# Mutating an antibody Fv against a DUF4398 domain-containing protein

Target sequence: MNSKDTIVRNTFLCAVAFALASCATLTKPESDVSFENLRAFEISFVDQYAVLGKRFDAAAFDAKVAEGNAKFQDAMTNEKFKARRPVLKDLADQFKAEAAHLRKKASTGKITKALAAERKRDINDNYEHAIAKKTE

Starting Fv sequence: VH: EVQLLESGGGLVRPGGSLRLSCAASEFLLGFFAMVWVRQAPGKGLEWVSAISNGGRSTYYADSVKSRFTISRDNSKNTLYLQMNSLRAEDTAVYYCARGYTFGRYPPGLWGRGTLVTVSS VL: QSVLTQPPSVSAAPGQKVAVSCSGSSSLFGDSDFSWYQQLPGTAPKLLIYDDDDRPSGIPDRFSGSKSGTSATLGITGLQTGDEADYYCGTWDESLKEAVFGGGTRLTVL

The predicted pose of the binder on its target:
Amino acid sequence: MNSKDTIVRNTFLCAVAFALASCATLTKPESDVSFENLRAFEISFVDQYAVLGKRFDAAAFDAKVAEGNAKFQDAMTNEKFKARRPVLKDLADQFKAEAAHLRKKASTGKITKALAAERKRDINDNYEHAIAKKTE
Amino acid sequence: EVQLLESGGGLVRPGGSLRLSCAASEFLLGFFAMVWVRQAPGKGLEWVSAISNGGRSTYYADSVKSRFTISRDNSKNTLYLQMNSLRAEDTAVYYCARGYTFGRYPPGLWGRGTLVTVSS
Amino acid sequence: QSVLTQPPSVSAAPGQKVAVSCSGSSSLFGDSDFSWYQQLPGTAPKLLIYDDDDRPSGIPDRFSGSKSGTSATLGITGLQTGDEADYYCGTWDESLKEAVFGGGTRLTVL
């Protein structure tokens, strides 16, 4: 089995390189890089539609949800990430459920900065858990 | 299959302590907010506590604040409720449930419950 | 608890329809999504309705939910004897950071 790398092993290298040059993120498994990209998409999605003053545009919202669903589908069909499919499915299901709930809130203007910040913390926690859950 | 199983209930005297456990089977607990709900004999449902998926946020009913502590160990796929300074009115069946957040994705998967009896 | 008020009981004959009400303050109903739970005798609660009117997979469409003003309503049509249960409404109070359940309604199918 490949794609099983010790993502926490680079703590020493990142700490040493902190003041001098670059973090050793280039040693991360490809599946972890994909999870980081999915996380960044979800964070950007919340920022786009949960920030105060943003006028709700249903067509743009629905297009962005479709983009997210396609990203999860692409990750789940990638053979390099086969061992991670159960975790990816859980993340995809949560994205769909959260997007539906957010759509309902956004269409009535009931999204606050506090709600958006809480959602982003939950997204980050989900991805930290997903990256840490390794296949044996 | 996909299920939650509570344990740790029993008979305890007022002022005593118990720790309840809730084990998740066939799904990863760490992706879900989790809740405790109790039901006193012959009474309705009473929400007790909730914890976010990563454990960063915890919430408690006023009736249990400072006495109960919700926690989770995602590596063991287990939710906990530490109950201290127990009172007769804490007597109930305690359910764990899988939720996302209260009011948005309410608990859809419930355990069978574990009975806590607080009596002299 | 008086925060969410439900009638203590309702009844109707098999094949008929019934509505179970859940009422509370305007501030609670203005900001919150409501859920409904069925508790058959001797069993754990089961989610029937979430987000005011959505059904989880496996819940038949004769169960419906709605919300209007300061009231949420669970509708059950085509009543069956197996629908005899306690029914609870629930919601999240964002101002208090707490969930609340109604006191429950016992449905009897006569």

The target is a DUF4398 domain-containing protein, or possibly one domain of it, from unclassified Verrucomicrobiota. All structures and binding effects described here are computed, and none has been measured. Antibody residues carry the prefix H: or L: for the heavy or light chain, while target residues have none. Numbering is sequential along each chain.

The site is largely helical and lies between Pro86 and Lys133. In the starting model, H:Phe31 rests on a patch that includes Val87 and Leu91, H:Asn53 hydrogen-bonds to Asn126 and the backbone of Asp122, and H:Arg56 forms a salt bridge with Asp125. Light-chain aspartates pair with Lys104 and Lys110. Each variant is made from, and compared with, the best design so far, called the parent sequence.

1. With H:Tyr100Arg in CDR-H3, predicted binding is essentially unchanged. The tyrosine has no stable contact with the target, whereas the arginine lies against Gln94. The antibody also shifts: H:Thr101 meets Asp122, but H:Phe31 loses contacts with Leu91, Gln94 and Asn126. Gains and losses may cancel, and the starting design remains the parent sequence.

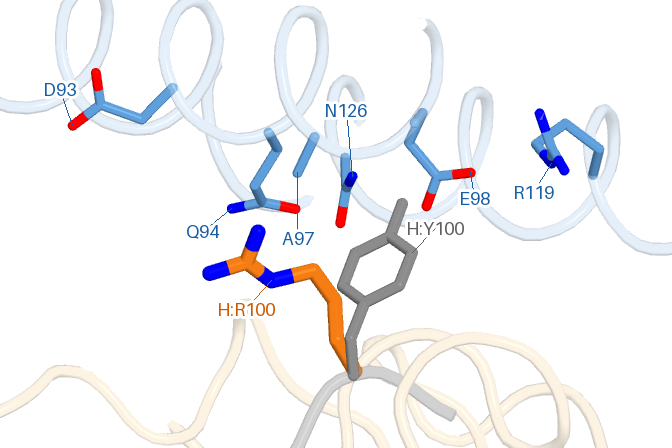
H:Tyr100Arg, with the old side chain in gray, the new one in orange, and target residues Asp93, Gln94, Ala97, Glu98, Arg119 and Asn126 in blue. Each close-up shows one of several predicted models, with close polar atoms joined by dashes; the text follows the consensus of the predictions, so the two can differ.

2. With H:Leu28Thr in CDR-H1, computed binding goes up sharply. Leucine only leans on Lys133, while threonine hydrogen-bonds to Asp90 through side-chain and backbone contacts. A small hydroxyl-bearing residue probably suits the neighboring carboxylate better than a hydrocarbon does. This variant becomes the parent sequence.

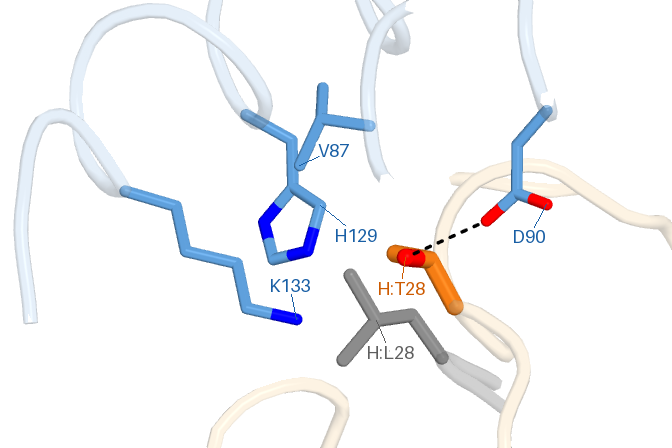
H:Leu28Thr with target residues Val87, Asp90, His129 and Lys133.

3. The mutation H:Phe32Leu in CDR-H1 greatly reduces predicted binding. Phenylalanine only grazes Gln94, and leucine makes no lasting contact. Elsewhere, H:Thr101 leaves Ala97 and L:Glu94 approaches the like-charged Glu118. The small local loss hardly explains so large an effect, so the ring may help to shape the binding loops. H:Phe32 stays.

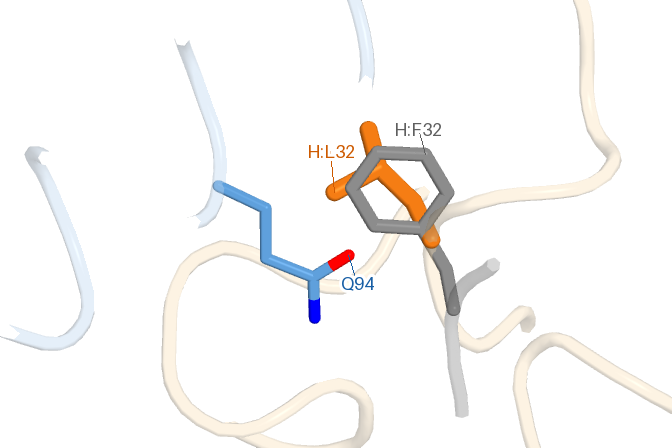
H:Phe32Leu with target residue Gln94.

4. When CDR-H3 carries H:Arg104Asn, computed binding goes down. Arginine forms a salt bridge with Glu118, whereas the shorter, neutral asparagine finds no steady partner. Loss of the charge pair is the likely cause, and the arginine is retained.

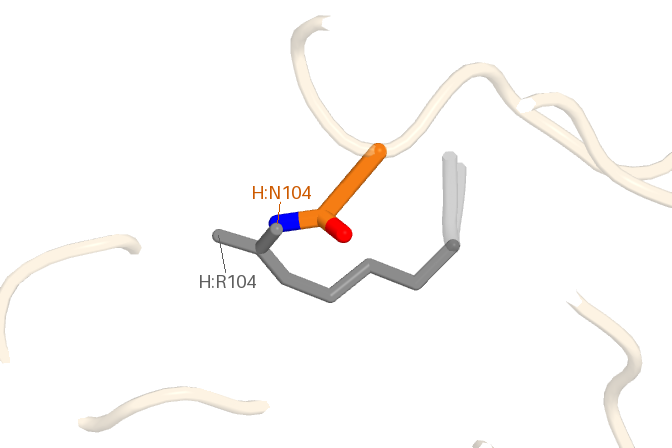
H:Arg104Asn, with the old binder overlaid on the new pose and no target residue near enough to draw.

5. For H:Arg56Ser in CDR-H2, predicted binding is reduced. The salt bridge to Asp125 disappears, leaving serine at the fringe of Arg121 and Asp125. Here too, a long, positive side chain appears useful for reaching a target carboxylate. The parent sequence is kept.

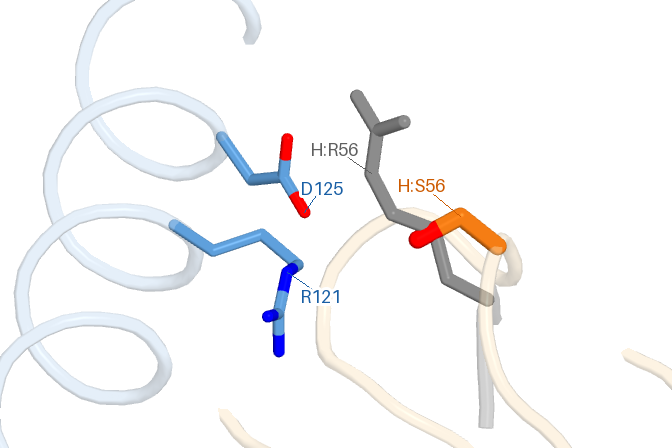
H:Arg56Ser with target residues Arg121 and Asp125.

6. With H:Thr28Ala, computed binding goes down. The hydrogen bonds to Asp90 are lost, and alanine merely brushes Lys133. Since both leucine and alanine fare worse than threonine, its advantage probably comes from the hydroxyl group rather than from smaller size alone. H:Thr28 stays.

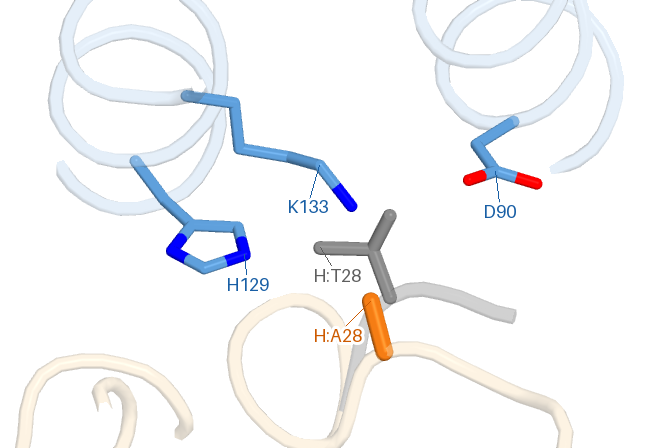
H:Thr28Ala with target residues Asp90, His129 and Lys133.

7. The mutation H:Tyr100Arg, now in the presence of H:Thr28, again leaves predicted binding about the same. Tyrosine makes only glancing contact with Ala97, while arginine lies against Glu98 and His101 and hydrogen-bonds to the latter. Meanwhile, L:Asp51 loses its hydrogen bond to His101 and H:Thr101 trades Ala97 for Gln94. The contacts seem to be redistributed without net benefit, and the mutation is not carried forward.

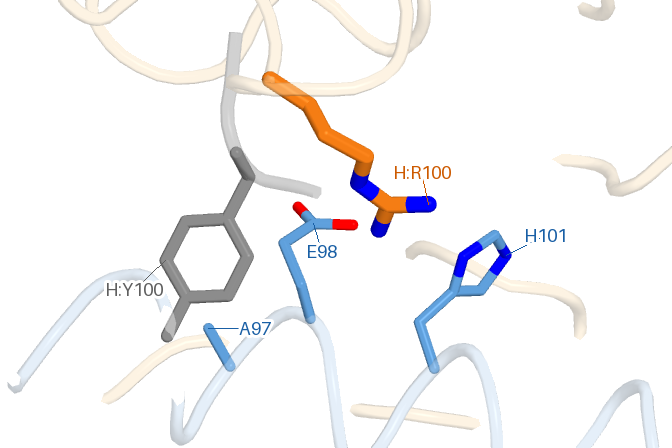
H:Tyr100Arg with target residues Ala97, Glu98 and His101.

8. For H:Phe31Leu in CDR-H1, predicted binding is improved. Leucine gives up the ring's contacts with Val87, His129 and Ala130, but still sits against Asp90, Leu91 and Asn126. The backbone hydrogen bond with Gln94 persists, another forms with Asn126, and H:Phe32 settles against Asp90. The smaller side chain may let the loop seat more closely. The parent sequence takes on this mutation.

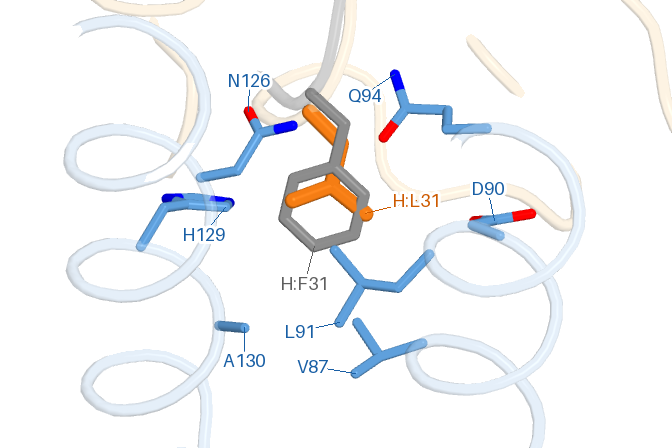
H:Phe31Leu with target residues Val87, Asp90, Leu91, Gln94, Asn126, His129 and Ala130.

9. When CDR-H3 carries H:Phe102Tyr, computed binding goes up. The ring keeps its contacts with Gln94, Glu98, Asp122 and Ile123 and now also meets Arg119 and Asn126. Tyrosine adds a hydrogen bond to Glu42 and a backbone hydrogen bond with Glu98. A ring with a polar tip plausibly suits these partly charged surroundings, and the mutation is carried forward.

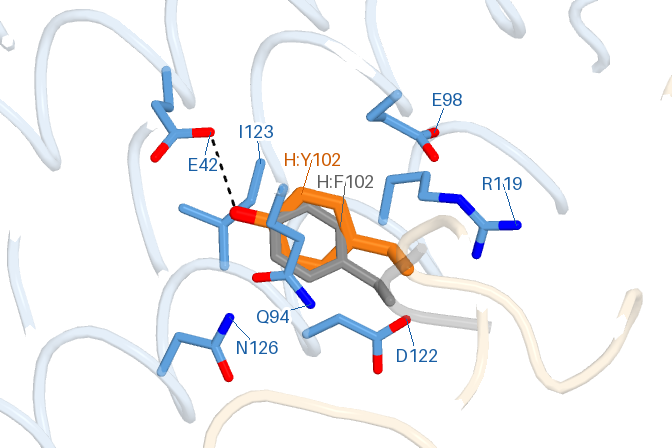
H:Phe102Tyr with target residues Glu42, Gln94, Glu98, Arg119, Asp122, Ile123 and Asn126.

10. The combination of H:Gly30Arg, H:Arg56Tyr, H:Gly103Ser and H:Arg104Gln greatly reduces predicted binding. The antibody adopts a different pose. Where the glycines scarcely reached the target, H:Arg30 pairs with Asp90 and H:Ser103 hydrogen-bonds to Asp122. H:Tyr56 lies along Asp125, Glu128 and His129, and H:Gln104 contacts Glu118, but the salt bridges of the replaced arginines are gone. Lost charge pairs or lost glycine flexibility could be responsible, although no single mutation can be blamed. None is kept.

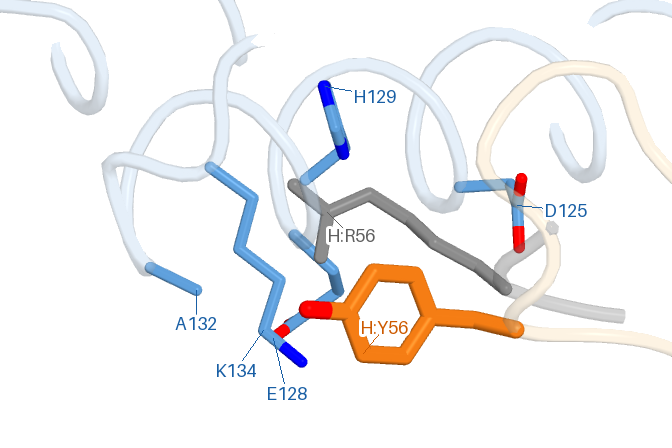
H:Arg56Tyr with target residues Asp125, Glu128, His129, Ala132 and Lys134, with the old binder overlaid on the new pose.

11. The combination of H:Leu29Phe, H:Phe32Tyr, H:Ser52Asn and L:Phe29Leu improves predicted binding. H:Tyr32 preserves the ring's contacts with Asp90 and Gln94 and adds a hydrogen bond to Asp90. In CDR-H2, H:Asn52 hydrogen-bonds to Asp122, which serine hardly reached. Position 29 of either chain has no stable target contact before or after. CDR-H3 gains hydrogen bonds from H:Thr101 to Glu98 and from the H:Gly103 backbone to Arg119, while H:Tyr102 loses its bond to Glu42. The new polar contacts may explain the gain, but their contributions cannot be separated. All four mutations enter the parent sequence.

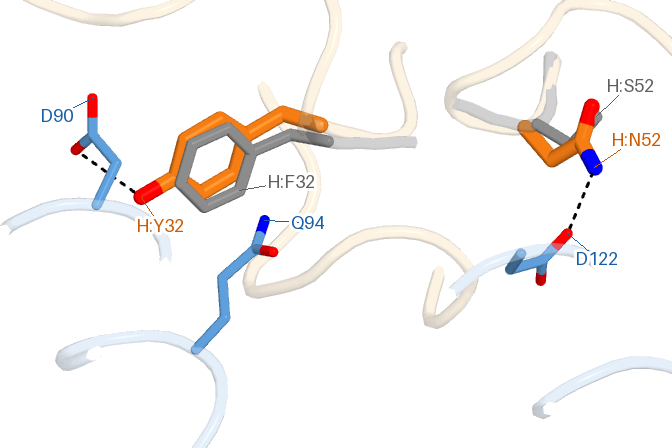
H:Phe32Tyr and H:Ser52Asn with target residues Asp90, Gln94 and Asp122.

12. With H:Phe29Leu, H:Tyr100Leu, L:Gly30Ala and L:Ser32Gln together, predicted binding is about unchanged. H:Tyr100 had rested on Ala97 and L:Ser32 had skimmed Lys105, but neither replacement holds a contact. The other two positions have no steady partner in either design. These sites appear tolerant, though opposing effects could be hidden in the combination. The parent sequence stands.

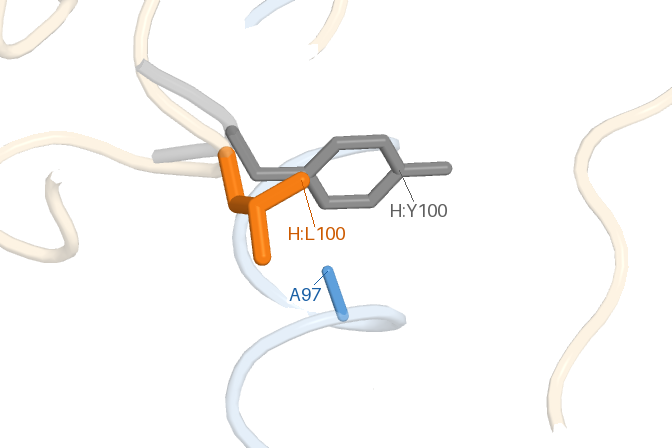
H:Tyr100Leu with target residue Ala97.

13. When H:Leu31Thr, H:Tyr32Phe, H:Tyr102Glu and L:Asp54Phe are combined, computed binding goes down steeply. The pose shifts, and H:Thr31 and H:Phe32 no longer engage the patch around Asp90 and Gln94. H:Glu102 meets His101 instead of Glu98, Arg119, Asp122 and Ile123, and L:Phe54 loses the aspartate's salt bridge to Lys104. A carboxylate may be repelled from the space near Glu98 and Asp122, but this variant does not isolate that effect. The mutations are discarded.

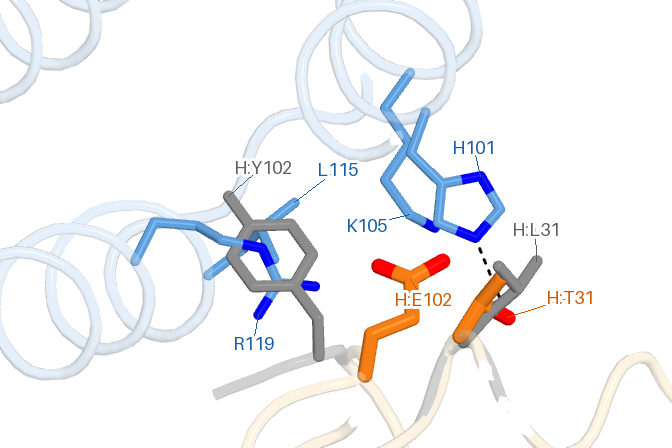
H:Leu31Thr and H:Tyr102Glu with target residues His101, Lys105, Leu115 and Arg119, with the old binder overlaid on the new pose.

14. The mutation L:Asp54Asn in CDR-L2 leaves predicted binding essentially unchanged. The salt bridge to Lys104 gives way to a marginal contact. Neighboring L:Asp53 also pairs with this lysine in the parent sequence, which may make the charge at L:54 dispensable. The mutation is not adopted.

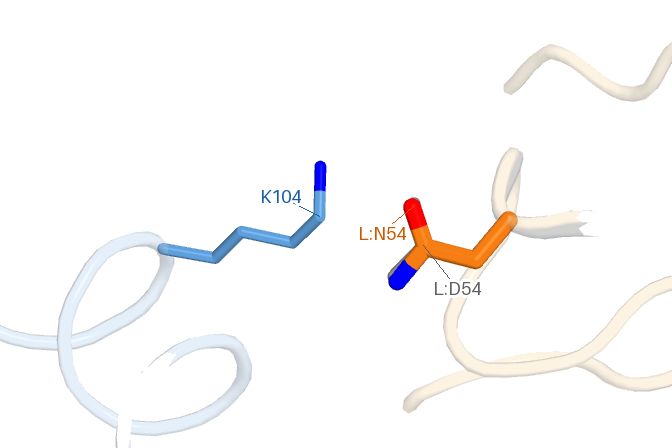
L:Asp54Asn with target residue Lys104.

The best design overall is variant 11, whose predicted binding is greatly improved over the start and whose interface is modelled with confidence. It carries H:Leu28Thr, H:Leu29Phe, H:Phe31Leu, H:Phe32Tyr, H:Ser52Asn, H:Phe102Tyr and L:Phe29Leu.

Final Fv sequence: VH: EVQLLESGGGLVRPGGSLRLSCAASEFTFGLYAMVWVRQAPGKGLEWVSAINNGGRSTYYADSVKSRFTISRDNSKNTLYLQMNSLRAEDTAVYYCARGYTYGRYPPGLWGRGTLVTVSS VL: QSVLTQPPSVSAAPGQKVAVSCSGSSSLLGDSDFSWYQQLPGTAPKLLIYDDDDRPSGIPDRFSGSKSGTSATLGITGLQTGDEADYYCGTWDESLKEAVFGGGTRLTVL

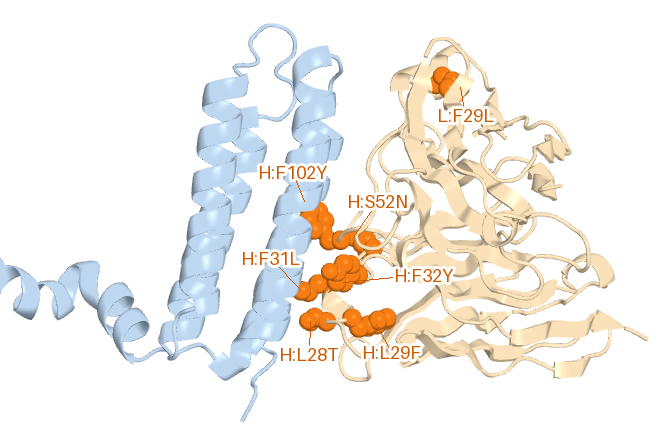
The final complex, with the target in pale blue, the binder in pale orange, and side chains that differ from the start as orange spheres.

The predictions favor a binder that offers hydrogen-bond donors and positive charges to the carboxylates on the target's helices. Single mutations support threonine at H:28 for Asp90, leucine over phenylalanine at H:31 beside Leu91, and tyrosine at H:102 against Glu98, Arg119, Asp122 and Ile123. They also support arginine at H:56 for Asp125 and at H:104, which pairs with Glu118 in earlier models and Glu98 in the final one. An aromatic ring is preferred at H:32, while tyrosine there and asparagine at H:52 are supported only as part of a group. On the light chain, aspartates face Lys104 and Lys105, although L:54 tolerates asparagine.

The predictions disfavor removing the hydroxyl at H:28, replacing the H:32 ring with leucine, or exchanging either arginine for a short, neutral residue. Less certainly, they argue against an acid at H:102. Extra contacts alone are a poor guide: arginine at H:100 touches more of the target with no computed gain, whereas leucine at H:31 touches less and improves predicted binding.